# A nanobody against a DUF2283 protein

The target was a DUF2283 domain-containing protein from an unclassified Spirochaetota bacterium, and the sequence used may represent one domain of it.

Target sequence: MKNLIIRDDQISLDFAVIEGEDFNSLIYAEQKGVGQNIDAMDEKGNTLTLRIDSIIDGRMVVQITEMIPPAKKPRA

Starting nanobody: QVQLVESGGGLVQAGGSLRLSCAASGSTGNIRLTGWYRQAPGKQRELVAAILYNMPPLYADSVKGRFTLSRDNAKNTVYLQMNSLKPEDTAVYYCNVRTLREYWGQGTQVTVSS

The two are predicted to dock like this:
Amino acid sequence: MKNLIIRDDQISLDFAVIEGEDFNSLIYAEQKGVGQNIDAMDEKGNTLTLRIDSIIDGRMVVQITEMIPPAKKPRA
Amino acid sequence: QVQLVESGGGLVQAGGSLRLSCAASGSTGNIRLTGWYRQAPGKQRELVAAILYNMPPLYADSVKGRFTLSRDNAKNTVYLQMNSLKPEDTAVYYCNVRTLREYWGQGTQVTVSS
Repeated sequence: MKNLIIRDDQISLDFAVIEGEDFNSLIYAEQKGVGQNIDAMDEKGNTLTLRIDSIIDGRMVVQITEMIPPAKKPRA
Repeated sequence: QVQLVESGGGLVQAGGSLRLSCAASGSTGNIRLTGWYRQAPGKQRELVAAILYNMPPLYADSVKGRFTLSRDNAKNTVYLQMNSLKPEDTAVYYCNVRTLREYWGQGTQVTVSS
């Protein structure tokens, strides 16, 4: 598992595009494939579950299937 | 419900061009991704080109520079312009549309002869 951060410019609605070193790590180091889940975070600190939807050479399209906001700070 | 109608396939000589169309009808709000897949006999279906909302199109390396994907939102239609066609482009081409559900067209045959 990698500390994968998905930037806002990679996101289109509930889909995102992963490329570059993150793509290479997922495909070649971790041997992930279509239908498998990936843990990630967005730039707002939300925890994301991503499902690999499709792979197109050096890029993958993933679907954000779960988004969990960061924990709130205690008040008191 | 979304219905997809593909058109524009056919027989063409190598070096030629075809333009595929995928017209979506029905409940077409919130289309998030439109893609073209192809499947040659005995091979797995592969993604050829895709377009996500408000992002540049993505292309397989084998077609980059030769195929162009475009969208006409007023007609809910996506086009795949295929230039410099090669025999290895021979396949059934399928339109795929994603809303919260996945929809497939019936496929259109593209045959490229040498």

The site lay mainly on target strands bearing the hydrophobic F15, V17, I56 and V61 and the charged D53 and R59, with S12, L13, D14 and D57 in adjoining loops. Numbering runs sequentially along each chain and follows no antibody scheme. All structures and binding effects described here were computed, and none was measured. Each variant was built on the running best, initially the starting nanobody, and compared with it.

## L52→A and R98→K

The binder's L52, in CDR2, rested against target S12, F15, V17 and V61, while its R98, in CDR3, formed a salt bridge with target D53. The pair L52→A and R98→K sent predicted affinity sharply down, and no reliable pose emerged. Alanine would give up most of leucine's hydrophobic surface, but the contribution of each substitution could not be separated.

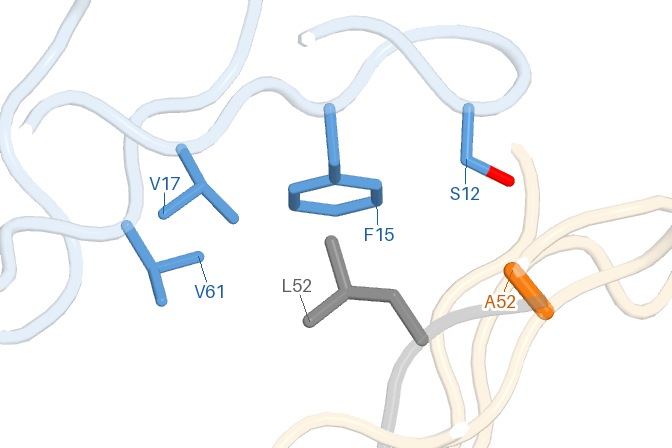
L52→A beside target S12, F15, V17 and V61, with the old side chain gray, the new one orange and target residues blue. Only one of the repeated predictions is pictured each time, with dashes for its possible hydrogen bonds; the discussion ignores those that don't recur across predictions.

## L52→P

L52→P replaced the same leucine on its own. The prediction was strongly unfavorable, with no dependable placement on the target. Proline probably lacked the reach to cover the hydrophobic patch and may also have strained the loop.

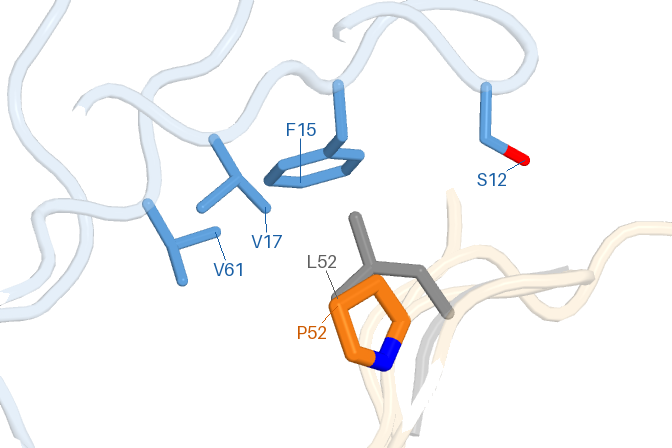
L52→P with target S12, F15, V17 and V61.

## L52→I and Y53→W

L52→I was paired with Y53→W, replacing a binder tyrosine that lay against target L13 and made a backbone hydrogen bond to S12. Predicted binding was far worse than that of the running best, and the pose was uncertain. Both substitutions kept the broad chemical class, suggesting that shape mattered at one or both positions.

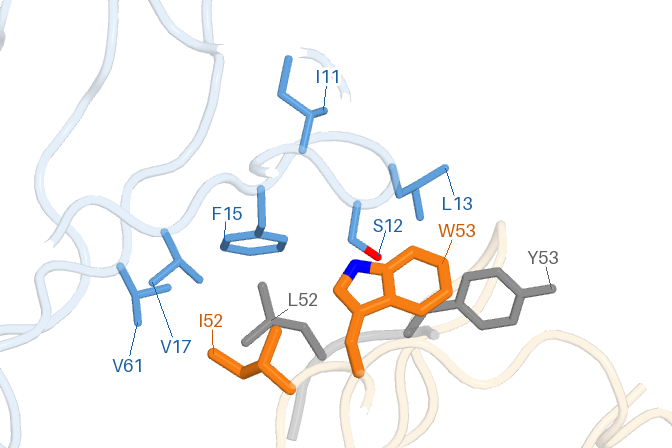
L52→I and Y53→W near target S12, L13, F15 and V17.

## L52→Q and L58→S

L52→Q came with L58→S, which removed a second CDR2 leucine, in contact with target V17, I56 and R59. In brief, the forecast was much worse. No convincing complex formed, perhaps because two polar side chains now faced a largely nonpolar surface.

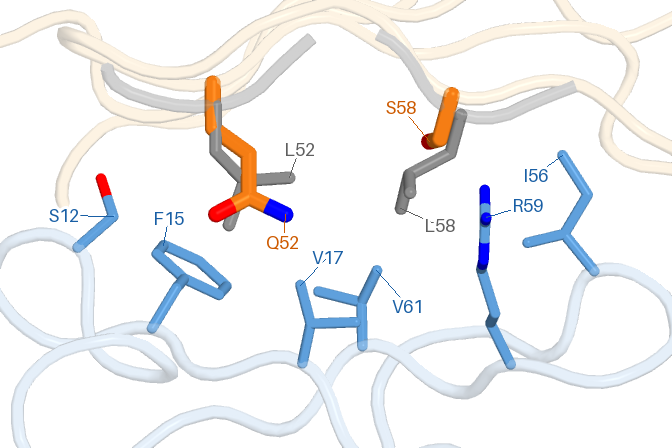
L52→Q and L58→S laid onto the earlier design's pose, near target F15, V17, I56 and V61.

## N54→G and Y59→V

In CDR2, the binder's N54 had no stable contact with the target, and its Y59 only grazed target I56 and R59. With N54→G and Y59→V in place, the nanobody plausibly bound better, according to the prediction. G54 still made no lasting contact, but binder V59 gained a backbone hydrogen bond to target R59. Valine may have settled the local backbone, or glycine may have eased a turn; neither was tested alone. The pair was carried forward in the new running best.

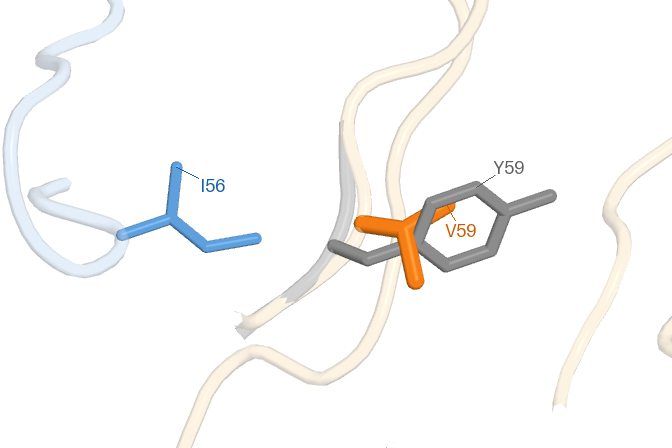
Y59→V beside target I56.

## L58→W and V59→G

The binder's L58 now contacted target V17 and I56, and V59 held the new backbone bond. L58→W with V59→G brought a steep fall in computed affinity and left the pose unresolved. Tryptophan could have crowded the contact, while glycine could have loosened the backbone beside it.

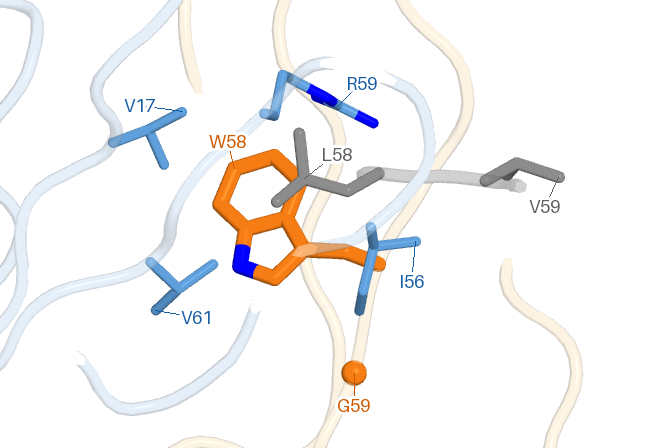
L58→W and V59→G with target V17, I56, R59 and V61.

## L58→F

L58→F altered only the leucine facing target V17 and I56. It was predicted to be highly unfavorable and yielded no trustworthy pose. Hydrophobicity alone seemed insufficient: a rigid ring probably could not fit where the branched leucine had.

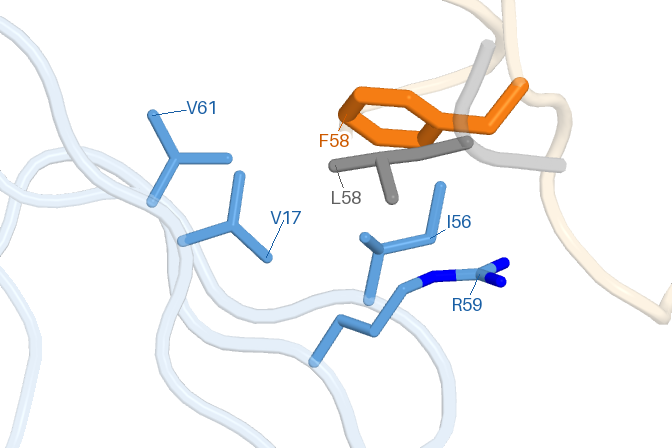
L58→F with target V17, I56, R59 and V61.

## L52→Q and L58→Q

L52→Q and L58→Q replaced both binder leucines, the first now resting on target S12 and F15, the second on V17 and I56. Modelled binding fell well below that of the running best, without a settled pose. Glutamine is close to leucine in size, so the cost of burying polar amides was a likely cause.

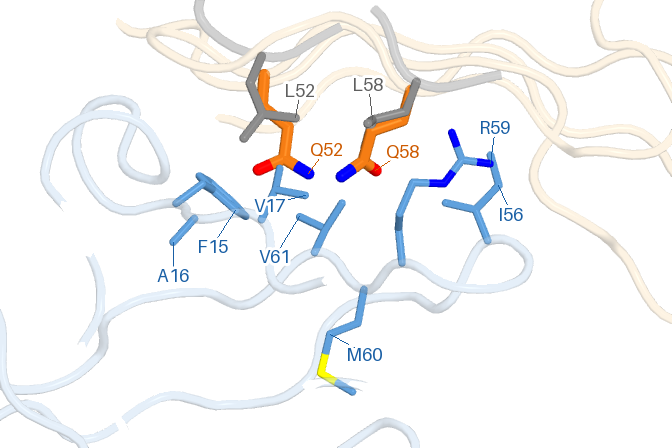
L52→Q and L58→Q laid onto the earlier design's pose, near target F15, V17, I56 and V61.

## L58→D

L58→D put an acid in place of the leucine on target V17 and I56. The computed verdict was decidedly worse, and the binder could not be placed reliably. Although target R59 was nearby, a carboxylate would probably have shed its water against nonpolar neighbors with too little in return.

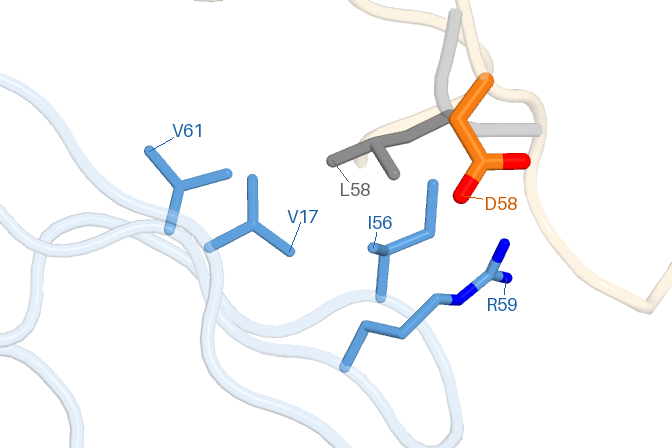
L58→D laid onto the earlier design's pose, with target V17, I56, R59 and V61.

## L52→R

L52→R introduced a long, basic side chain where leucine met target S12 and F15. This variant was expected to bind much more weakly, and no credible pose was found. Like the proline result, this suggested a need for compact hydrophobic packing at position 52.

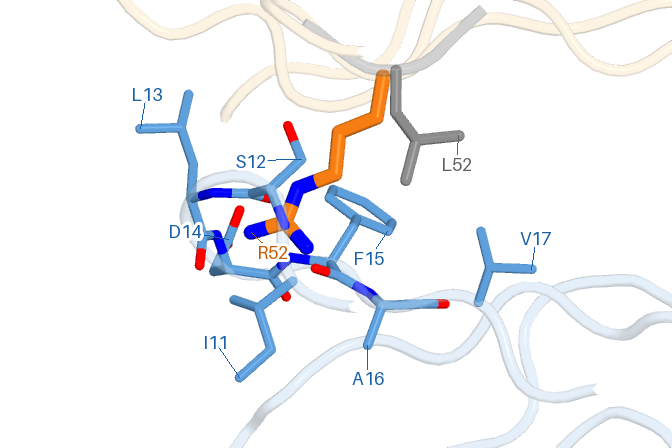
L52→R laid onto the earlier design's pose, near target S12, D14, F15 and V17.

## R98→H

In the running best, binder R98 lay against target F15 as well as forming its salt bridge with D53. R98→H moved predicted affinity up. Histidine kept the F15 contact and hydrogen-bonded to D53. Elsewhere, binder L52 gained a contact with target A16, and binder E102 came near the like-charged target D53. The compact ring may have fitted F15 better while still satisfying the acid. This variant became the running best.

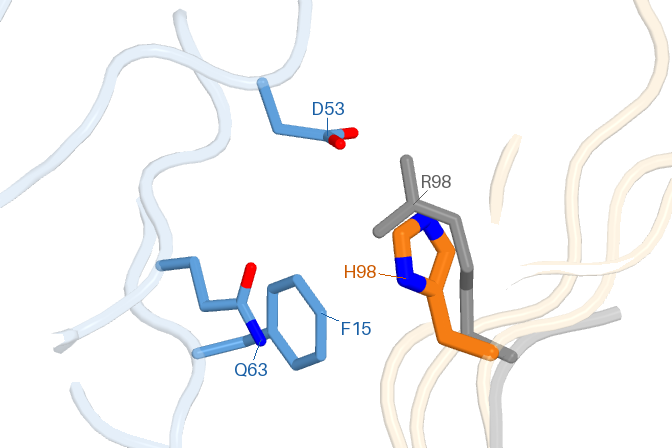
R98→H with target F15, D53 and Q63.

## N30→I

The binder's N30, in CDR1, had no persistent contact with the target. N30→I was favorable in the prediction. Isoleucine just brushed target L13, while binder R32 stopped packing against target D14 but kept their salt bridge. A little extra hydrophobic cover may have helped, though so light a contact did not fully explain the gain. The substitution joined the running best.

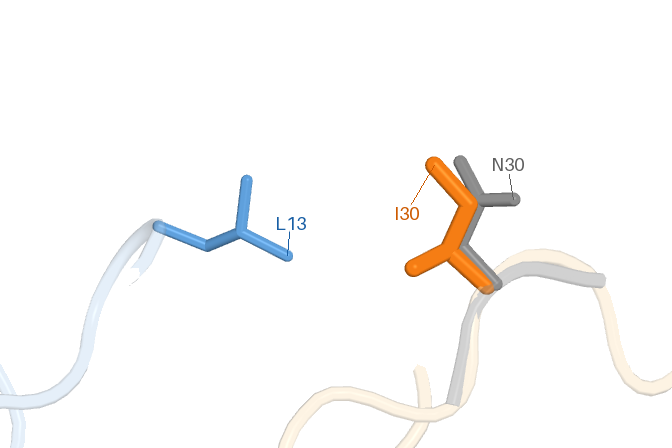
N30→I beside target L13.

## H98→P

H98→P removed the binder histidine that touched target F15 and bonded to D53. Binding was predicted to be far poorer than for the running best, and no secure pose remained. Unlike arginine and histidine, proline offered the acid no hydrogen-bond donor, and it may have distorted the base of CDR3.

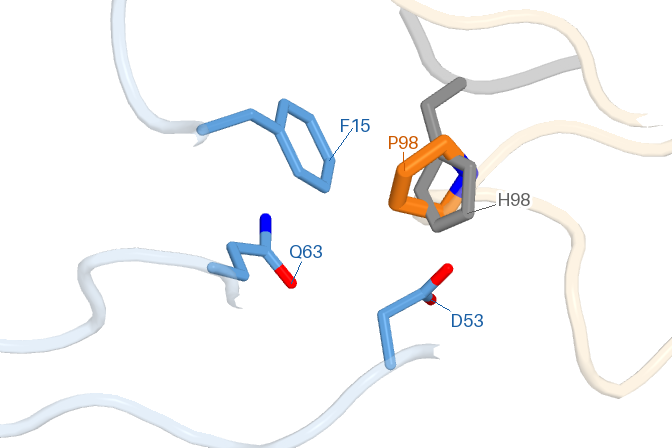
H98→P laid onto the earlier design's pose, with target F15, D53 and Q63.

## R32→Y and L33→K

In CDR1, binder R32 lay across target L13 and F15 and formed a salt bridge with D14, while binder L33 contacted target F15 and V61. R32→Y with L33→K came out, in short, much worse in the model.

Tyrosine packed against target L13, D14 and F15 without the salt bridge. Lysine retained the leucine's partners and paired with target D53, and binder L47 reached target S54. However, binder L52 lost target A16 and V17, and binder L58 also lost V17. The new ion pair apparently could not offset the lost one and the loosened CDR2 packing.

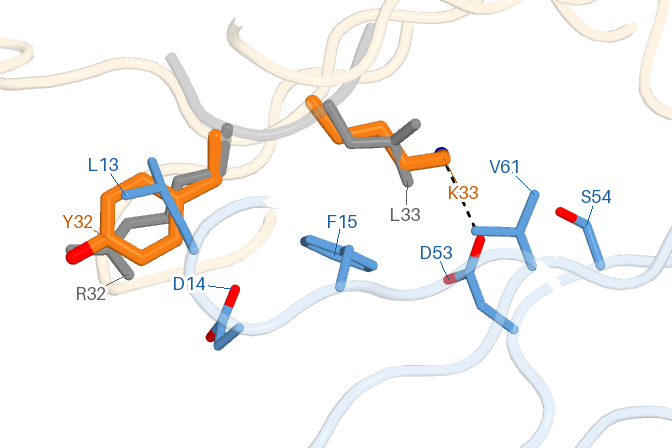
R32→Y and L33→K near target L13, D14, F15, D53 and V61.

## I30→W and R32→Y

I30→W enlarged the binder residue that skimmed target L13, and R32→Y again replaced the partner of target D14. The resulting nanobody was expected to bind far less well and had no well-defined pose. Losing the positive charge was a plausible cause, leaving tryptophan's own effect unknown.

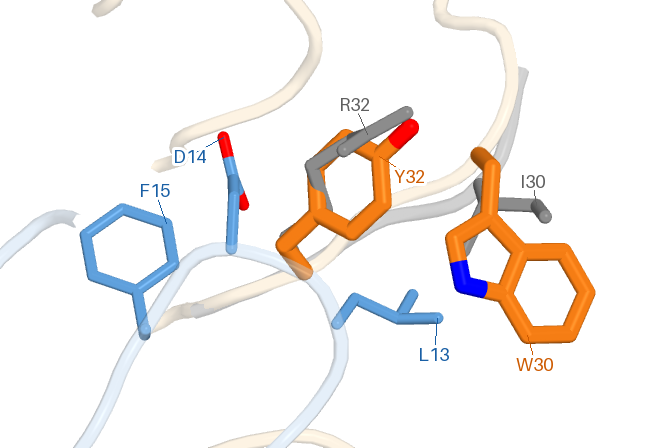
I30→W and R32→Y with target L13, D14 and F15.

## L33→M

L33→M exchanged the leucine on target F15 and V61 for a flexible, unbranched side chain. Computed affinity went down. Methionine kept both contacts, but binder L52 lost target V17, suggesting that leucine's shape at position 33 helped to seat CDR2.

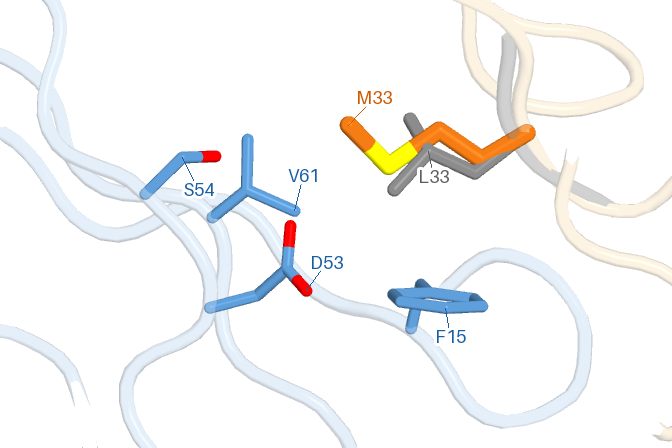
L33→M with target F15, D53, S54 and V61.

## R32→Y

R32→Y alone tested the arginine that covered target L13 and F15 and paired with D14. It was markedly unfavorable by prediction, and no firm pose was obtained. This substitution was therefore enough to cause a large loss, probably because tyrosine could not replace the charge pairing.

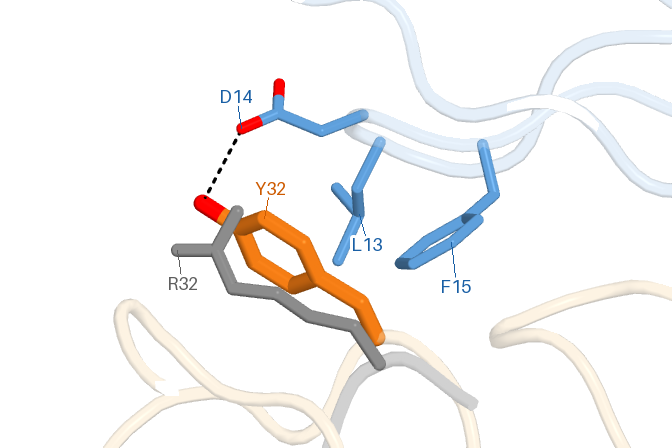
R32→Y with target L13, D14 and F15.

## R32→L and L33→K

R32→L made that arginine's position nonpolar, while L33→K replaced the leucine on target F15 and V61. Predicted binding was much weaker than that of the running best.

L32 touched target L13, D14 and F15, and K33 kept the old contacts while adding a salt bridge to target D53. Binder D61 also paired with target R59, and binder L47 met target S54. Yet the D14 salt bridge was gone, both CDR2 leucines lost target V17, and L52 lost A16. Extra charge pairs again seemed a poor exchange for the original contacts.

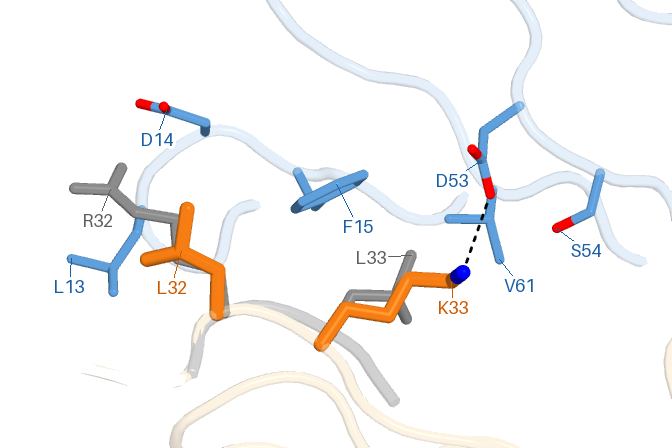
R32→L and L33→K near target L13, D14, F15, D53 and V61.

## The final design

The best design overall carried N30→I, N54→G, Y59→V and R98→H. It had a confidently modelled interface and was predicted to bind far better than the starting nanobody.

Final sequence: QVQLVESGGGLVQAGGSLRLSCAASGSTGIIRLTGWYRQAPGKQRELVAAILYGMPPLVADSVKGRFTLSRDNAKNTVYLQMNSLKPEDTAVYYCNVHTLREYWGQGTQVTVSS

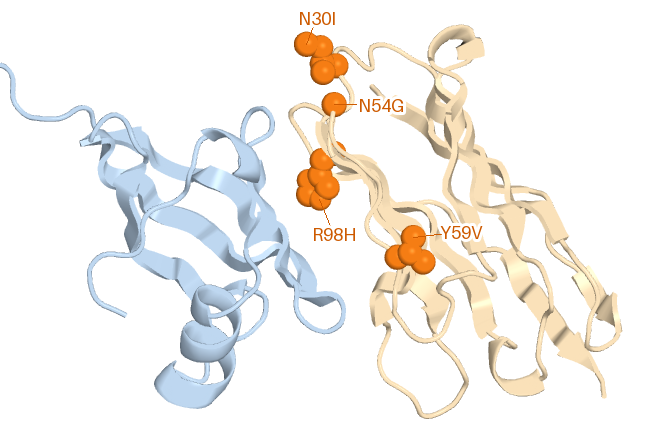
The final complex, with the target pale blue, the binder pale orange and side chains that differ from the start as orange spheres.

## What this target wants from a binder

The predictions favored leucines at binder positions 33, 52 and 58, together covering target F15, V17, I56 and V61. Around this core, they favored arginine at 32 to pair with target D14, and histidine at 98 to touch target F15 and hydrogen-bond to D53. Binder Y53, V59 and D61 supplied backbone hydrogen bonds to target S12, R59 and D57, respectively. Gains also came from isoleucine at 30, near target L13, and from G54 and V59 as a pair.

The predictions argued against charged or polar replacements for the core leucines, aromatic bulk at 58, proline at 52 or 98, and loss of the positive charge at 32. Even methionine at 33 fell short, so the modelled surface appeared to select for side-chain shape as well as hydrophobicity.